# Nanobody mutations against Arabidopsis stromal cell-derived factor 2-like protein

The nanobody covers a surface of Arabidopsis thaliana stromal cell-derived factor 2-like protein that is built mostly from loops, where aspartates and histidines lie among small hydrophobic patches.

Target sequence: YTSASAAASGKEGVEITYGSAIKLMHEKTKFRLHSHDVPYGSGSGQQSVTGFPGVVDSNSYWIVKPVPGTTEKQGDAVKSGATIRLQHMKTRKWLHSHLHASPISGNLEVSCFGDDTNSDTGDHWKLIIEGSGKTWKQDQRVRLQHIDTSGYLHSHDKKYQRIAGGQQEVCGIREKKADNIWLAAEGVYLPLNESSK

Starting nanobody: EVQLVESGGGLVQPGRSLTLSCAASGFTVELSRVGWYRQAPGKQRELVAAIEYDKTKYADSVKGRFTISRDNAKNSIYLQMNSLRPEDTALYYCARQLRSGGEFGVVVWGQGTQVTVSS

All structures here are computed, so every effect on binding is a prediction rather than a measurement. Numbering is sequential along each chain, not by an antibody scheme.

At the start, the binder's CDR1 rests against target Ile147, CDR2 spans target Val67, Pro68, Asp120 and His124, and CDR3 reaches target His96, His98, Leu99, Asp120 and Asp148. Each trial mutates the template, meaning the best binder so far, and is compared with it.

## Trial 1: Arg33Trp and Leu98Ile

Arg33Trp in CDR1 with Leu98Ile in CDR3 underperforms in silico. In the template, Arg33 grazes target Thr121, while Leu98 lies against target Leu99 and Asp148. The mutant has no reliable pose, so its contacts cannot show which change is responsible.

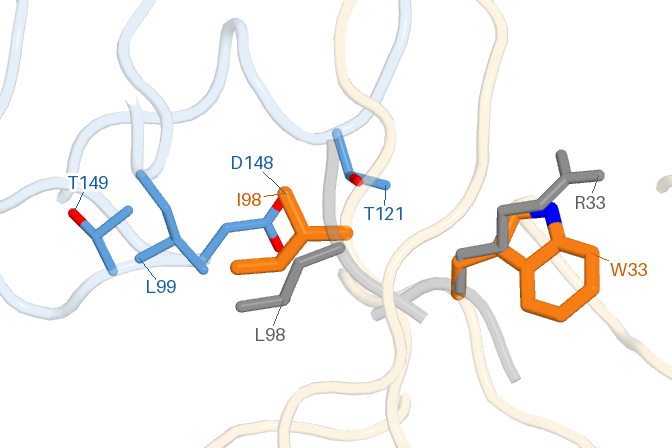
Leu98Ile and Arg33Trp, with old side chains in gray, new ones in orange, and target Leu99, Thr121 and Asp148 in blue. Only one of the repeated predictions is pictured each time, with dashes for its possible hydrogen bonds; only those that persist from model to model count as bonds in the text.

## Trial 2: Asp54Asn and Leu98His

With Asp54Asn and Leu98His, the nanobody is predicted to bind worse. Its placement becomes uncertain. Binder Asp54 in CDR2 only skims target Pro68 and Gly69, so a polar ring at position 98, beside hydrophobic target Leu99, may be the larger disturbance.

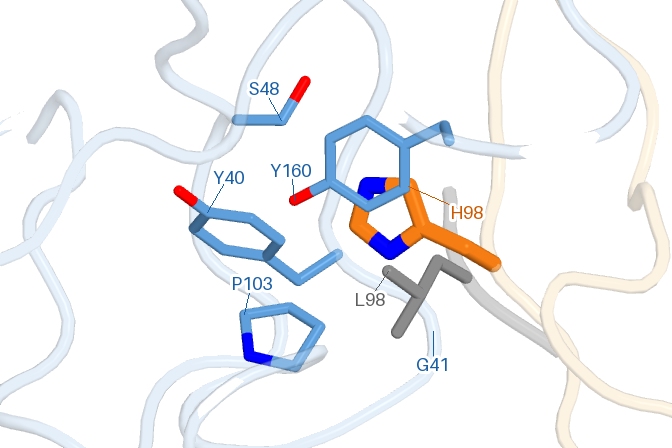
Leu98His, with the old binder laid onto the new pose, near target Tyr40, Pro103 and Tyr160.

## Trial 3: Glu52Arg and Ser100Ile

The pair Glu52Arg and Ser100Ile underperforms the template in silico. Binder Glu52 sits near the like charge of target Asp120 and hydrogen-bonds to the backbone of target Thr121, while binder Ser100 brushes target His98 and Leu99. Reversing the charge looks attractive, but no dependable pose results, perhaps because arginine is too large here.

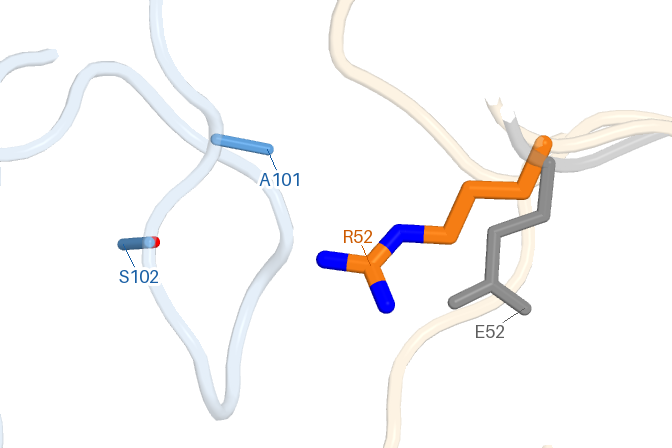
Glu52Arg, with the old binder superposed on the new pose, beside target Ala101 and Ser102.

## Trial 4: Leu98Ile and Gly105Val

Leu98Ile with Gly105Val is predicted to bind far better and becomes the template. Binder Ile98 keeps the packing against target Leu99 and Asp148, and Val105 adds a light touch on that leucine where glycine had none. Elsewhere, binder Arg96 gains a salt bridge to target Asp148. Binder Leu31 trades target Ile147 for Val67 and a backbone hydrogen bond to His124, while binder Gly101 loses its bond to target Gln46.

The β-branched side chains may stiffen CDR3 in a useful shape. Since Leu98Ile also appears in trial 1, its partner mutation evidently matters.

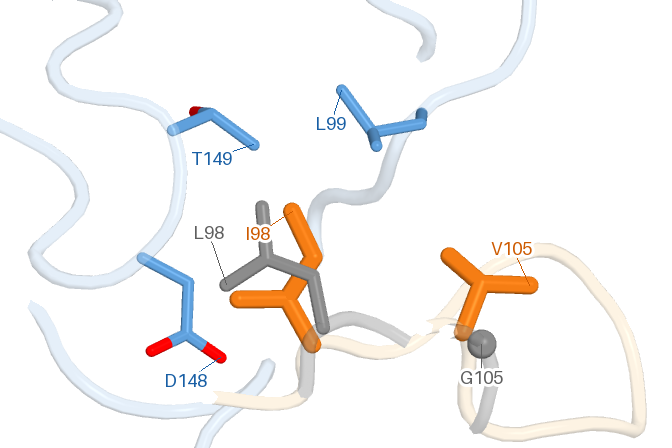
Leu98Ile and Gly105Val with target Leu99, Asp148 and Thr149.

## Trial 5: Leu31Ile and Glu52Phe

Together, Leu31Ile and Glu52Phe underperform by a wide margin in silico. Binder Ile31 retains leucine's contacts and adds target Ile147, but Phe52 loses the hold on target Asp120 and Thr121. Binder Arg99 and Ser100 also lose their hydrogen bonds to the backbone of target Leu99. A bulky nonpolar ring at this polar spot may unsettle CDR3 as well.

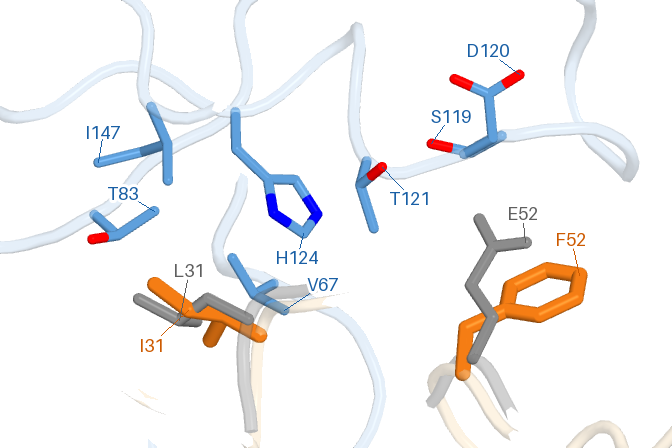
Leu31Ile and Glu52Phe with target Val67, Thr83, Asp120, Thr121 and Ile147.

## Trial 6: Thr28Asp and Val107Thr

Predicted binding is worse with Thr28Asp and Val107Thr. Binder position 28 makes no lasting contact before or after, and 107 still just reaches target Leu99, so local contacts explain little. The losses lie elsewhere and include the salt bridge from binder Arg96 to target Asp148 and the packing of binder Leu31 against target Val67.

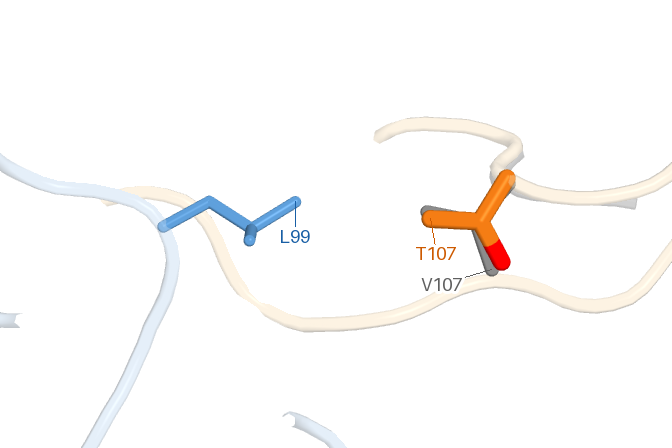
Val107Thr beside target Leu99.

## Trial 7: Tyr53His and Val107Tyr

Tyr53His with Val107Tyr performs about the same in silico, and the template stays. Binder Tyr53 lies against target Val67 and Pro68 and hydrogen-bonds to His124 and the Asp120 backbone. Histidine instead bonds to the backbone of target Pro68 and Gly69. Binder Tyr107 meets target Leu99 more fully than valine, and binder Gly101 gains backbone bonds to target Gln46 and His100, so gains may offset losses.

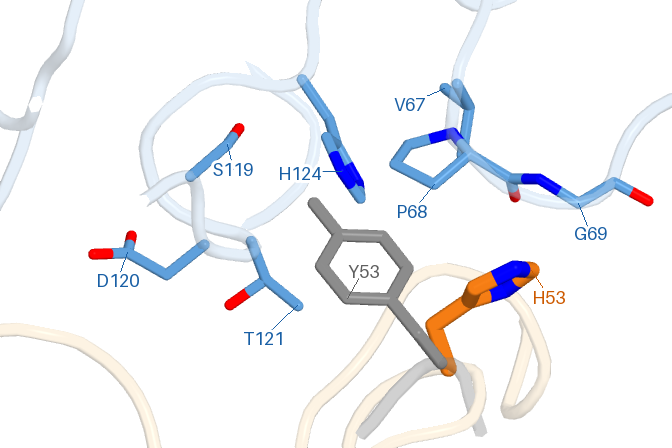
Tyr53His with target Pro68, Gly69, Asp120 and His124.

## Trial 8: Ile98Asn and Arg99Tyr

A nanobody carrying Ile98Asn and Arg99Tyr is predicted to bind far worse. The template's Arg99 fits against target His96 and Phe113, forms a salt bridge with Asp120 and pairs backbone to backbone with Leu99. Tyrosine lacks the charge, and Asn98 puts a polar group in a packing position. Either could explain why no credible pose remains.

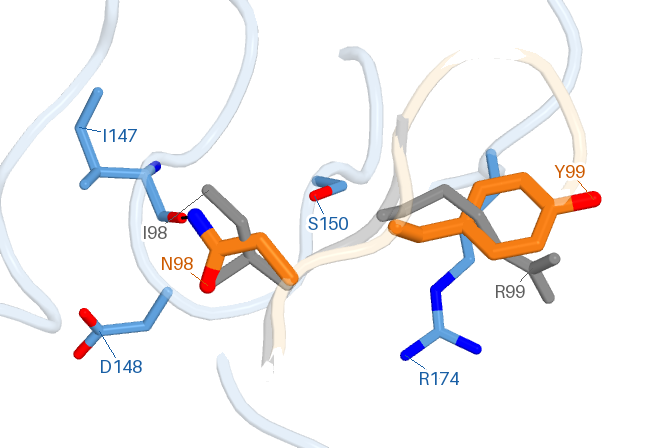
Arg99Tyr and Ile98Asn, with the old binder overlaid on the new pose, near target Ile147, Asp148 and Arg174.

## Trial 9: Glu52Lys and Phe104Asn

Glu52Lys plus Phe104Asn underperforms heavily in silico. Both original residues press against target Asp120, and the mutant cannot be placed reliably. A long positive side chain at 52 again brings no rescue, although losing the aromatic ring at 104 could equally be the cause.

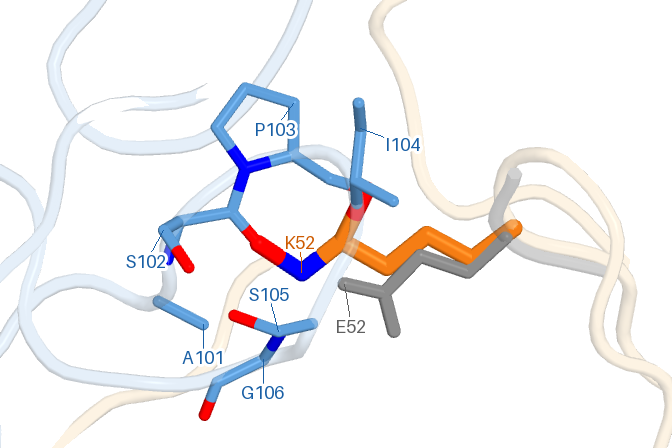
Glu52Lys, with the old binder laid onto the new pose, beside target Ala101 through Gly106.

## Trial 10: Arg99Tyr and Ser100Val

Arg99Tyr and Ser100Val make predicted binding far worse. They replace the binder's salt-bridge partner for target Asp120 and a serine that bonds to the backbone of target Leu99, leaving the pose unresolved. Arg99Tyr is shared with trial 8, which makes it the likelier cause.

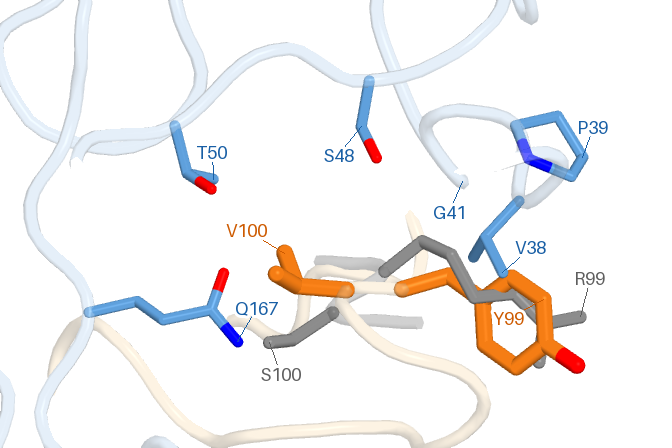
Arg99Tyr and Ser100Val, with the old binder superposed on the new pose, near target Val38, Pro39 and Gln167.

## Trial 11: Glu30Arg and Ser100Arg

Glu30Arg with Ser100Arg outperforms the template in silico, and both are carried forward. Binder Arg30 lightly touches target Val67 and Thr70, where glutamate makes no lasting contact. Binder Arg100 exchanges serine's hydrogen bond for packing against target Leu99. Extra positive charge may suit this aspartate-bearing surface, though neither arginine forms a salt bridge.

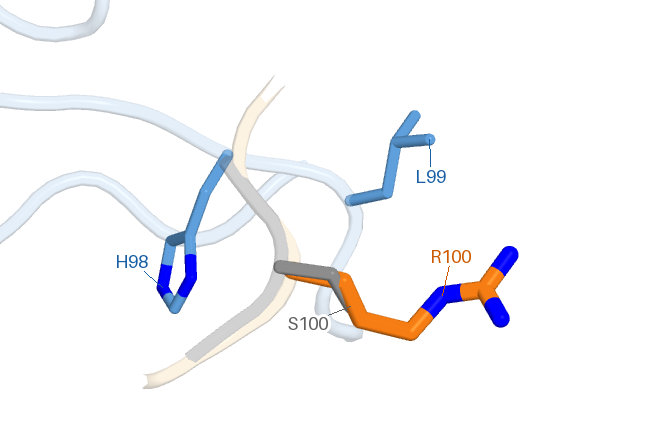
Ser100Arg with target His98 and Leu99.

## Trial 12: Glu52Ser and Val107Ser

The design with Glu52Ser and Val107Ser is predicted to bind better and takes over as template. Binder Ser52 keeps only a faint contact with target Thr121, and Ser107 lets go of target Leu99. Because contacts shrink, the gain plausibly comes from removing the repulsion with target Asp120 without adding bulk, though the two mutations are not tested separately.

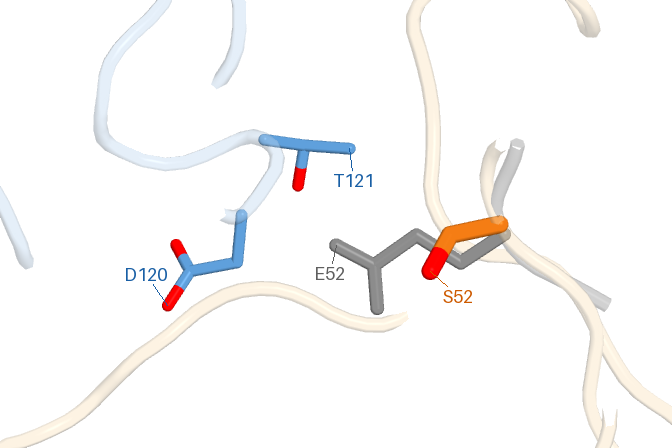
Glu52Ser with target Asp120 and Thr121.

## Trial 13: Arg30Thr and Ser32Gln

In silico, Arg30Thr with Ser32Gln underperforms. Binder Gln32 reaches further than serine, packing against target Ile147 and hydrogen-bonding to Asp148, while binder Thr30 loses a marginal contact with target Thr70. These contacts do not explain the decline, but the lost positive charge may contribute.

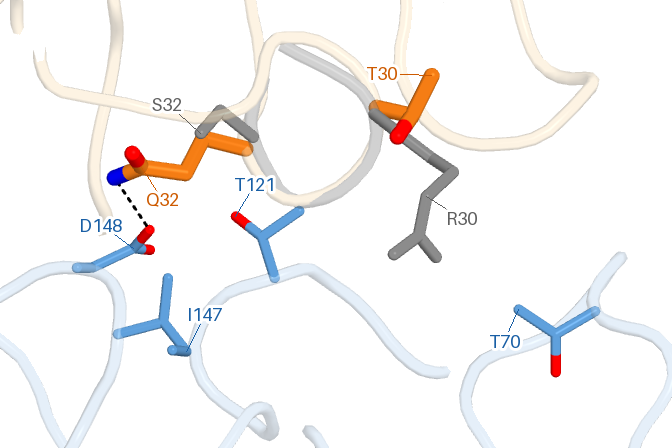
Ser32Gln and Arg30Thr with target Thr70, Thr121, Ile147 and Asp148.

## Trial 14: Leu31Thr and Gly101Asn

After Leu31Thr and Gly101Asn, the nanobody is expected to bind far worse. In the template, Leu31 nestles against target Val67 and Thr83, and the Gly101 backbone bonds to target Gln46 and His98. The mutant yields no trustworthy pose. Threonine offers less hydrophobic surface, and asparagine may disturb a loop shape that suits glycine.

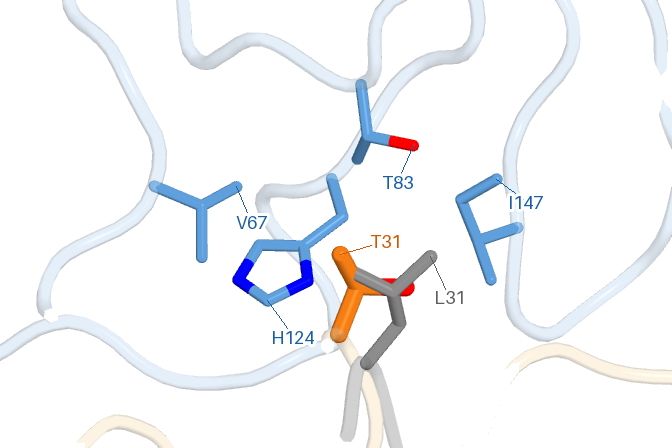
Leu31Thr with target Val67, Thr83, His124 and Ile147.

## Trial 15: Ser52His and Tyr53Phe

Ser52His with Tyr53Phe greatly underperforms in silico. Binder His52 only skims target Ser119 through Thr121. Binder Phe53 still meets target Pro68 and His124 but, lacking the hydroxyl, loses the hydrogen bonds to His124 and the Asp120 backbone. Unlike histidine in trial 7, it forms no substitutes. That loss, added bulk at 52, or both may be responsible.

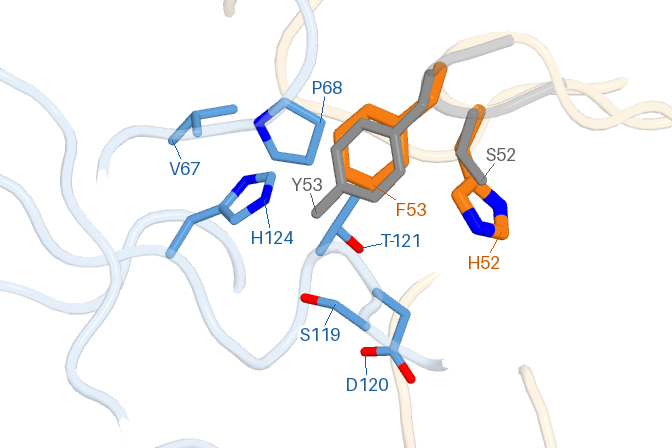
Tyr53Phe and Ser52His with target Pro68, Ser119, Asp120, Thr121 and His124.

## Trial 16: Leu31Gln and Arg99Asn

The combination of Leu31Gln and Arg99Asn is predicted to bind far worse. Glutamine makes the binder's contact position at target Val67 and Thr83 polar, and asparagine lacks arginine's reach and charge toward target Asp120. As with the other replacements of binder Arg99, no convincing pose emerges.

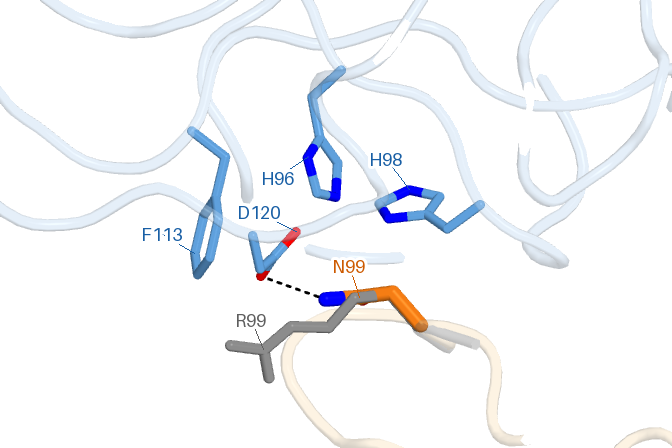
Arg99Asn with target His96, His98, Phe113 and Asp120.

## The final design and what the target wants

The best design is the template from trial 12, which is predicted to bind far better than the start and has a confidently modelled interface. It carries Glu30Arg, Glu52Ser, Leu98Ile, Ser100Arg, Gly105Val and Val107Ser.

Final nanobody: EVQLVESGGGLVQPGRSLTLSCAASGFTVRLSRVGWYRQAPGKQRELVAAISYDKTKYADSVKGRFTISRDNAKNSIYLQMNSLRPEDTALYYCARQIRRGGEFVVSVWGQGTQVTVSS

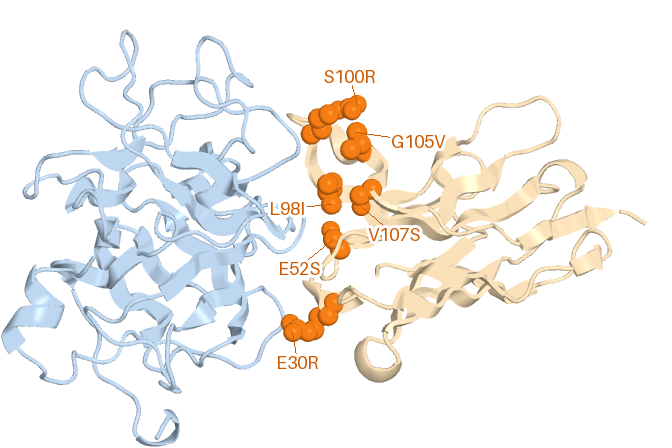
The final complex, with the target in pale blue, the binder in pale orange and side chains that differ from the start as orange spheres.

The predictions favor an arginine at binder position 99 to pair with target Asp120, a hydrophobic residue at 31 against target Val67 and Thr83, and a ring that can hydrogen-bond at 53, near target Pro68 and His124. In CDR3, binder Ile98 and Arg100 cover target Leu99 with Val105 close by, Gly101 offers its backbone to target Gln46 and His98, and Phe104 rests against target Asp120. A small neutral residue at binder position 52 and a positive one at 30 also appear favorable.

The predictions argue against large side chains at 52, polar ones at 31 or 98, and replacing binder Arg99. Added contacts alone do not guarantee better predicted binding, and because every trial changes a pair of residues, each single-position preference remains an inference.